# Mutating a minibinder against sigV

The target was RNA polymerase sigma factor sigV from Oscillospiraceae.

Target sequence: MLTDAEKQQLFKNVFESCSRLVYSVAFSYMKNRSDSNDVMQEVFLKYYKNMDKLSDCGHIKPWLITVTSNICKNTLRSSWFTRIVSEDDLDTVPYEEDFGEESDLFRSVMRLPEKERVPLHLFYYENFSTSEIARMLGVKESTVRVRMMRGREKLKKLYKEESV

Starting binder sequence: MSEAEDLEEELEELLEEVKDSDDDLDDEWDEVKEIVAELIKILKKDGNEEEAKKVKTRAKTYVQSLNQ

Predicted structure:
């Protein structure tokens, strides 16, 4: 059982070492800064509430990534349902994020399905290696490479359609 | 068989497959979203508001099971 001082120091250390990764995972799901910050705050609040259990297990980083993914998925599923039952989602074009001055590549990646979008975003925009992405997503590195290959093929099709 | 009936059948088959699976269901979720959205669109266009409500209720139950 940790003292209050030990708990505060461990929390600070984990936040400093892991907050970028938590934010990056959240952003790849949520596709905007405000929602990503909200997810990150909730993740670290849950971490704080569970620190005694986790200090005994020794696997804080995988736990943080799992919690981040679950919060994002739950939020997106609930948001989708709310839109589908309201009249605003009927006969309307799907909501598109305004990324402002972001590159054409960034905007194109954000349009991909989640399974291709997440690893491509983490690789190209956040500069994580394929091995780092594999650890963050809990899959084999070969799976990451396949998902990225499929995502690049879909990007090629988008450019081909625009050039015709 | 109507376009709505085809989609309702496809939705039910997919939900039964999900119910029996222990696997990661992200791909199935994408399929469910597409089917539900299209089915609701068709049913409302055809004036079948009661059937659209039933589809919305079934989608709600499914989302709740995923969110636990």
């Amino acid at each position: 059982m940790l003292t209050d001082a030990e708990k505060q120091q461990l929390f600070k250390n984990v936040f400093e070492s892991c907050s970028r990764l938590v934010y990056s995972v959240a952003f790849s799901y949520m596709k905007n800064r405000s929602d990503s910050n909200d997810v990150m705050q909730e993740v670290f609040l849950k971490y704080y509430k569970n620190m005694d259990k986790l200090s005994d297990c020794g696997h804080i980083k995988p736990w943080l990534i799992t919690v981040t993914s679950n919060i994002c998925k739950n939020t997106l599923r609930s948001s989708w349902f709310t839109r589908i039952v309201s009249e605003d989602d009927l006969d309307t074009v799907p909501y598109e994020e305004d990324f402002g001055e972001e590159s054409d590549l960034f905007r194109s990646v954000m349009r991909l399905p989640e399974k291709e979008r997440v690893p491509l975003h983490l690789f190209y925009y956040e500069n994580f290696s394929t091995s780092e992405i594999a650890r963050m997503l809990g899959v084999k590195e070969s799976t990451v490479r396949v998902r990225m290959m499929r995502g690049r093929e879909k990007l090629k099709k988008l450019y081909k359609e625009e050039s015709v | 068989m109507s376009e709505a009936e085809d989609l309702e059948e496809e939705l039910e088959e997919l939900l039964e497959e999900v119910k029996d699976s222990d696997d990661d269901l992200d791909d199935e979720w994408d399929e469910v979203k597409e089917i539900v959205a299209e089915l609701i669109k068709i049913l409302k266009k055809d004036g079948n508001e009661e059937e659209a409500k039933k589809v919305k209720t079934r989608a709600k139950t499914y989302v709740q099971s995923l969110n636990q």

Nothing here was measured at the bench: every structure and every outcome is a computed prediction.

1. Introducing V36→L into the binder lowered its predicted affinity relative to the starting design, which served as the reference (the best design so far). V36, on the binder's second helix, had rested against target W80, and with leucine the binder could not be placed reliably. Leucine is just as hydrophobic but reaches farther, so there may have been little spare room beside the tryptophan ring.

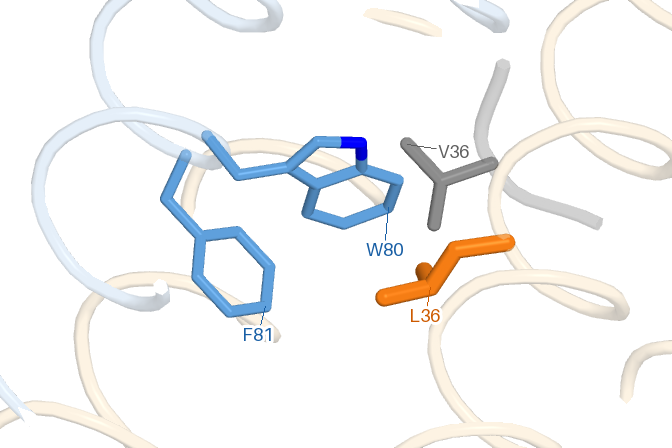
V36→L near target W80 and F81, with the old side chain in gray, the new one in orange and target residues in blue. Only one of the repeated predictions is pictured each time, with dashes for its possible hydrogen bonds; the text goes by what most predictions agree on, which may be fewer bonds.

2. With K60→P, binding was predicted to be poorer. Binder K60, on the third helix, had lain against target F81, and the mutant had no well-defined binding position. Proline lacks the long hydrocarbon stem that lysine can lay across an aromatic ring, and it also disrupts helical hydrogen bonding. Either could have mattered.

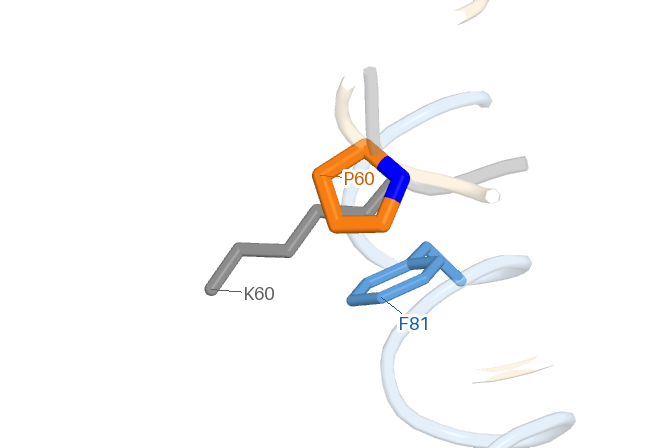
K60→P beside target F81, with the variant overlaid on the earlier pose.

3. Upon mutating K44→R, K60→L and L66→I, the complex was predicted to form less readily. The original residues had touched target L90, F81 and R77, respectively, but the new arrangement was too uncertain to read. Isoleucine branches close to the backbone and suits helices less well than leucine, though the loss could not be assigned to any one mutation.

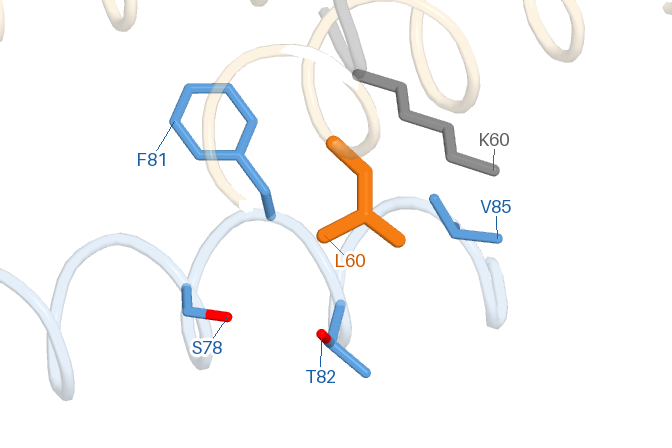
K60→L with target S78, F81, T82 and V85.

4. In terms of predicted binding, W29→Y, K56→Q and L66→E made the binder inferior to the reference. Binder W29 had leaned on target R77 and W80, binder K56 on target V85, and binder L66 on target R77. Glutamate might seem a natural partner for that arginine, but no dependable complex emerged to support such a pairing. Shrinking the aromatic ring and removing the leucine may together have cost too much nonpolar contact.

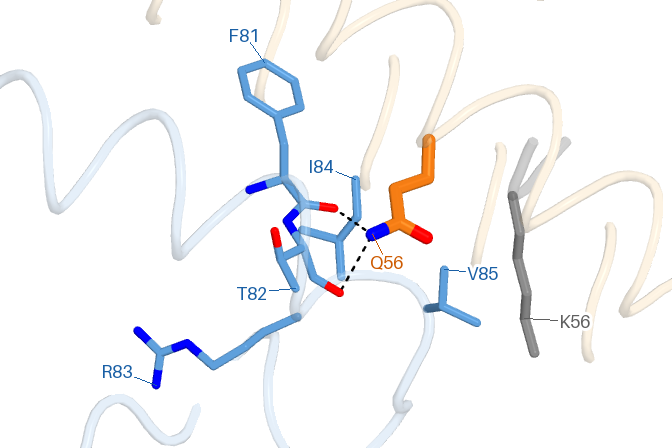
K56→Q alongside the target stretch from F81 to V85.

5. Think of K41→G, K60→E and N67→R as a predicted downgrade to binding. Binder N67 had touched target N74 and hydrogen-bonded to target R77 and S78, while binder K41 had no lasting contact. The mutant's placement was unresolved. An arginine could have repelled target R77, glycine could have loosened the second helix, and glutamate offered target F81 a shorter stem than lysine had.

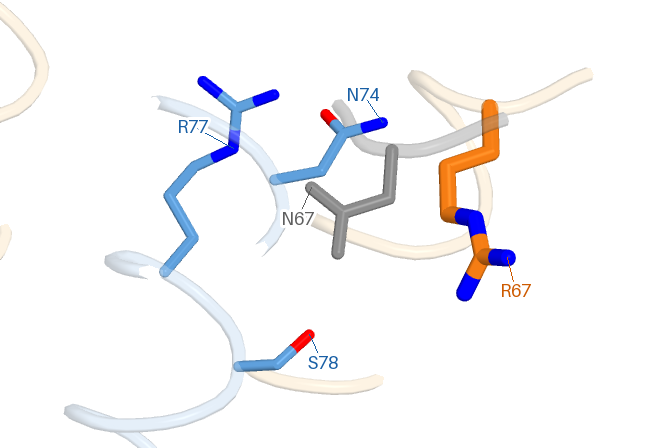
N67→R near target N74, R77 and S78, with the variant overlaid on the earlier pose.

6. Introducing A37→E raised the binder's predicted affinity. The alanine, on the second helix, had only grazed target I84. Glutamate reached target W80, lying against it and forming a hydrogen bond, and also made a salt bridge with target R83. Its length and acidic tip apparently suited a spot that offered both a hydrogen bond donor and a positive charge. This design became the reference.

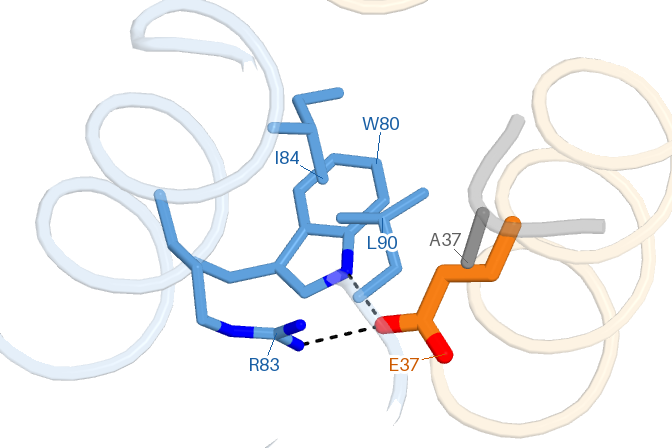
A37→E among target W80, R83, I84 and L90.

7. With D23→P, binding was expected to be poorer than for the new reference. Binder D23, early in the second helix, had brushed target V139 and K140. Proline kept no consistent contact, although neighboring binder D24 now settled against target V139. So faint a lost contact explained little, and proline's constraint on the backbone may have mattered more.

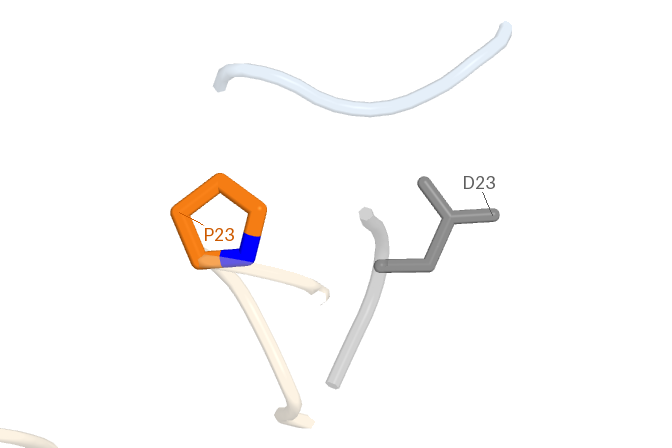
D23→P, with the old binder overlaid on the new pose and no target residue close enough to draw.

8. Upon mutating V36→L, L66→F and N67→H, the complex was predicted to form far less readily. The reference had used these positions to hold target W80 and the patch around target R77, and the mutant found no convincing fit. V36→L had already been unfavorable alone. Bulky rings at the end of the third helix may have added crowding, but their share could not be separated.

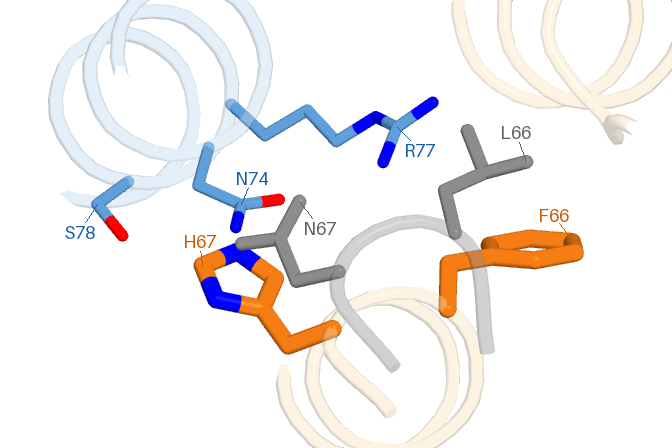
N67→H and L66→F with target N74, R77 and S78.

9. For predicted binding, D23→I, K44→R and L66→I left the binder far inferior to the reference. Binder D23 had skimmed target V139 and K140, and binder K44 had skimmed target E87, whereas binder L66 had both packing and a backbone hydrogen bond with target R77. No trustworthy geometry remained to show what went missing. K44→R and L66→I had also appeared together in design 3, so their effects stayed entangled.

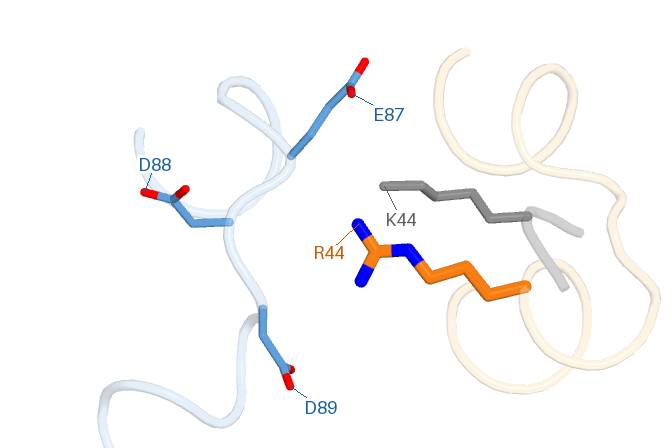
K44→R near target E87, D88 and D89.

10. D26→L, D30→N and K60→S amounted to a large downgrade in predicted binding. Binder D26 had formed salt bridges with target K73 and R147, despite sitting near the like-charged target E114, and binder D30 had lightly touched target K115. The mutant could not be positioned with confidence. Removing negative charge plausibly spoiled the match to this mostly basic patch, while serine offered little to lay against target F81.

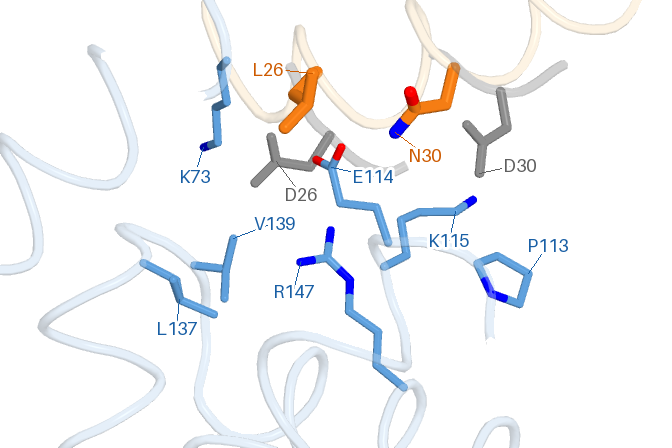
D26→L and D30→N with target residues including K73, E114, K115 and R147.

11. Introducing K33→F, E37→V and I40→L sharply reduced predicted affinity. Along the second helix, binder K33 and E37 had both met target W80, and binder I40 had nestled against target I84 and L90. Where the mutant sat was unclear. Valine could not reproduce glutamate's hydrogen bond or its salt bridge to target R83, which probably contributed, and a greasier surface evidently did not compensate.

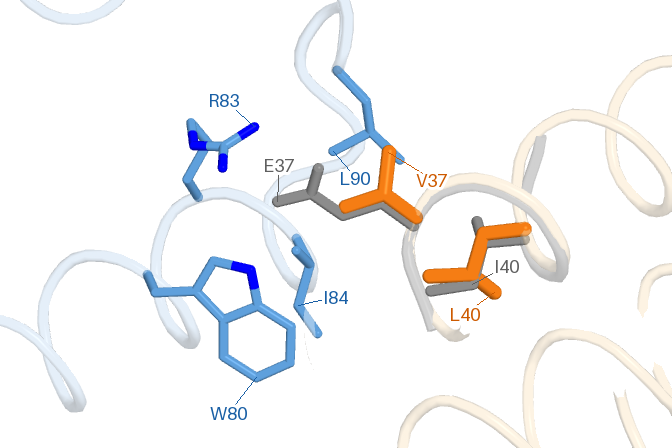
E37→V and I40→L near target W80, R83, I84 and L90, with the variant overlaid on the earlier pose.

12. With D27→E, K33→W and A59→V, binding was predicted to be much poorer. Binder D27 had paired with target R147 in a salt bridge, while binder K33 and A59 had bordered target W80. Every replacement was larger than the original, so crowding around the target's tryptophan was a reasonable suspect, although the modelled complex was too uncertain to confirm it.

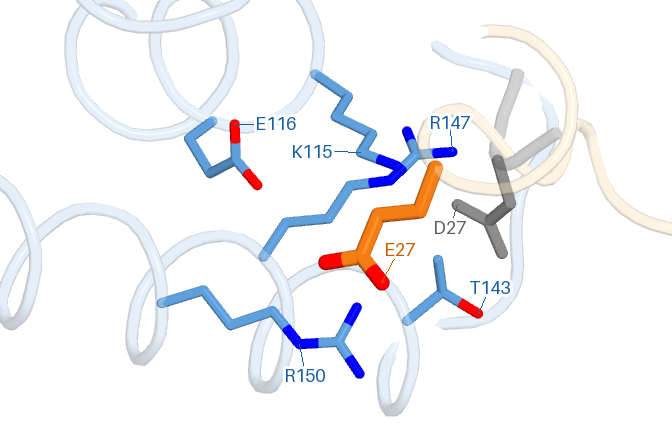
D27→E near target K115, T143, R147 and R150, with the variant overlaid on the earlier pose.

13. Upon mutating E37→M, K44→R and L66→F, the complex was expected to form much less readily. No reliable arrangement replaced the old contacts. Methionine had the length to reach target W80 but no charge to pair with target R83, and phenylalanine changed the shape presented to target R77. As in design 11, losing the glutamate was a plausible cause but was not tested alone.

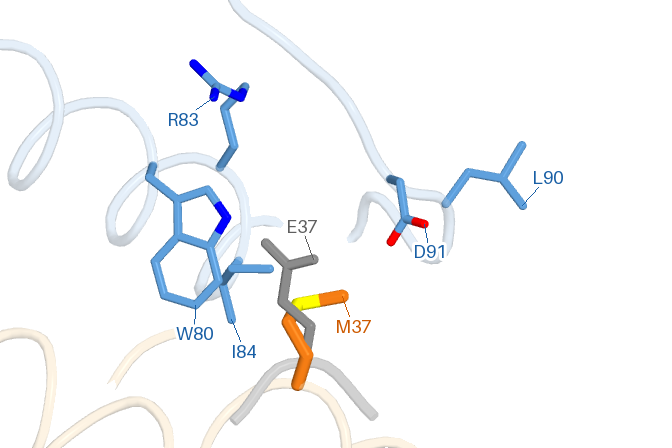
E37→M with target W80, R83, I84, L90 and D91.

14. In terms of predicted binding, D27→N put the binder about on par with the reference, which was kept. The salt bridge to target R147 gave way to glancing contacts with target K115 and R147. This charge therefore seemed dispensable, perhaps because binder D26 also paired with the same arginine in the reference.

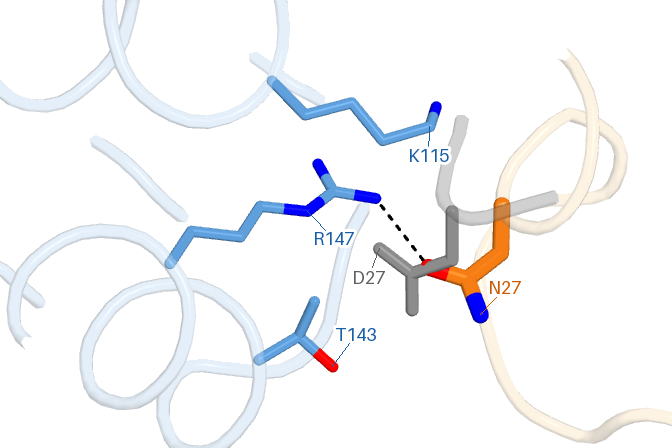
D27→N beside target K115, T143 and R147.

15. Think of D23→F, L25→F and L66→A as roughly neutral for predicted binding. Neither phenylalanine engaged the target steadily, and binder E37 stopped packing against target W80. Binder A66, however, kept leucine's packing and backbone hydrogen bond with target R77. A backbone bond needs no large side chain, which may explain why alanine was tolerated here. The reference stayed unchanged.

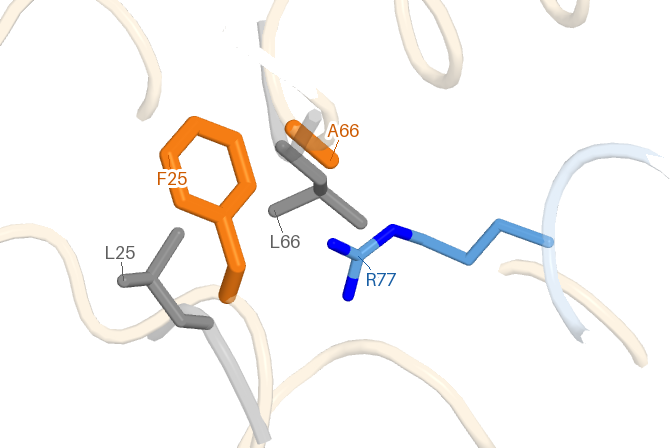
L66→A and L25→F, shown with target R77.

16. Introducing W29→F, K44→R and K56→L increased predicted affinity. Binder F29 preserved the aromatic contact with target R77 and W80. Where lysine had hardly reached target E87, binder R44 lay against it, formed a salt bridge and also hydrogen-bonded to the backbone of target I84 and V85, as arginine's broad tip allows. Binder L56 turned a faint contact into hydrophobic packing with target I84 and V85. Elsewhere, binder D23 gained contacts with target V139, T143 and the K140 backbone, while binder D27 lost its bridge to target R147 and binder A59 left target W80. No single mutation could take the credit, but K44→R now looked less likely to have caused the earlier losses. All three were carried into the new reference.

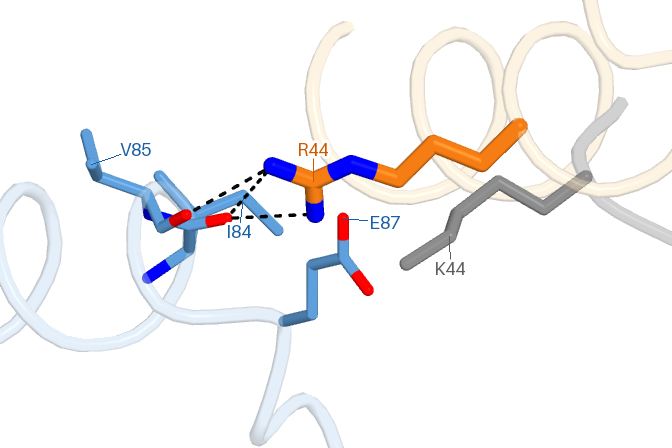
K44→R with target I84, V85 and E87.

17. With D6→Q, E8→F and D22→E, binding was predicted to be better. Binder positions 6 and 8, on the first helix, had no persistent target contact before or after. Binder D22 had rested against target G138, whereas glutamate merely brushed target G138 and V139. The contacts did not explain the gain, but this design became the reference.

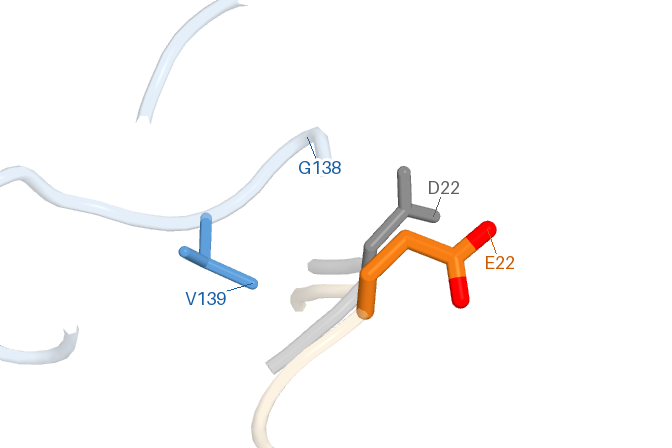
D22→E near target G138 and V139.

18. Upon mutating L25→K, V36→A and D46→R, the complex was predicted to form far less readily. Binder A36 still touched target W80, and binder positions 25 and 46 made no steady contact in either design. Binder D23 lost its hold on target V139 and T143, although binder D27 regained its bridge to target R147 and binder A59 returned to target W80. The mutations may have altered how the binder's helices sat together, but the contacts alone did not account for so large a drop.

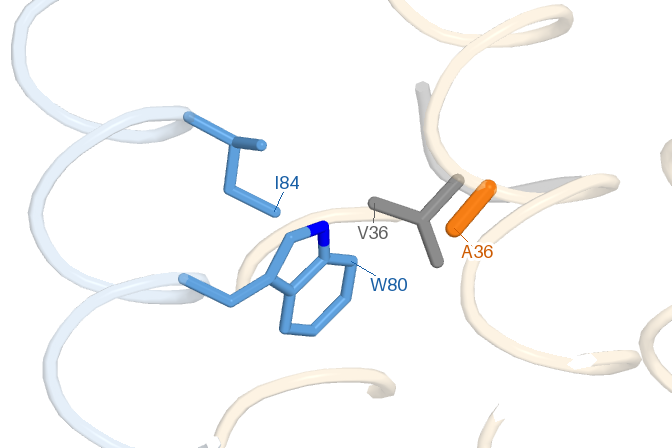
V36→A beside target W80 and I84.

The best design overall was design 17, predicted to bind far better than the start. It carried D6→Q, E8→F, D22→E, W29→F, A37→E, K44→R and K56→L.

Final binder sequence: MSEAEQLFEELEELLEEVKDSEDDLDDEFDEVKEIVEELIKILRKDGNEEEAKKVLTRAKTYVQSLNQ

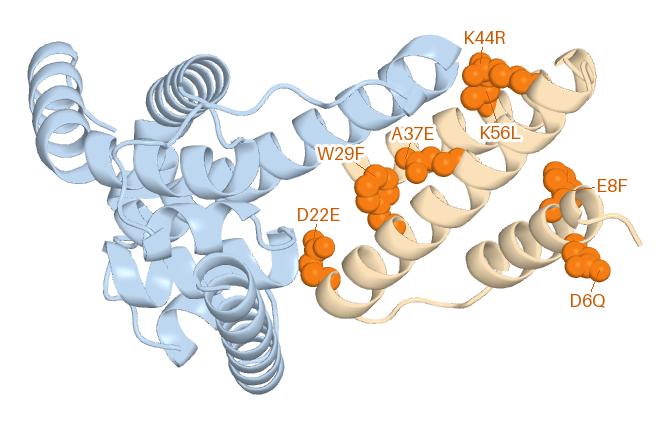
The whole final complex, with the target in pale blue, the binder in pale orange and side chains that differ from the start as orange spheres.

The predictions favored a binder whose second and third helices fitted closely around target R77, W80 and F81. On the binder, that meant an aromatic ring at 29, compact nonpolar residues at 36, 59 and 63, and long lysine stems at 33 and 60. Glutamate at 37, hydrogen-bonded to target W80, was the only gain traced to a single mutation. Binder N67 supplied hydrogen bonds to target N74, R77 and S78, and either leucine or alanine at 66 maintained the backbone bond to target R77.

Around that center, the favored design matched each patch's chemistry. Binder R44 met target E87 and the nearby backbone, and binder L56 covered target I84 and V85. Binder aspartates at 26, 27 and 30 faced the basic patch of target K73, K115 and R147, though the charge at 27 seemed optional when tested, and binder D23 hydrogen-bonded to target T143.

The predictions argued most directly against proline at binder positions 23 and 60 and leucine at 36. With less certainty, because the mutations came in groups, they also disfavored adding bulk around target W80, stripping the acids from binder positions 26, 30 and 37, replacing binder N67, and putting isoleucine, phenylalanine or glutamate at binder position 66.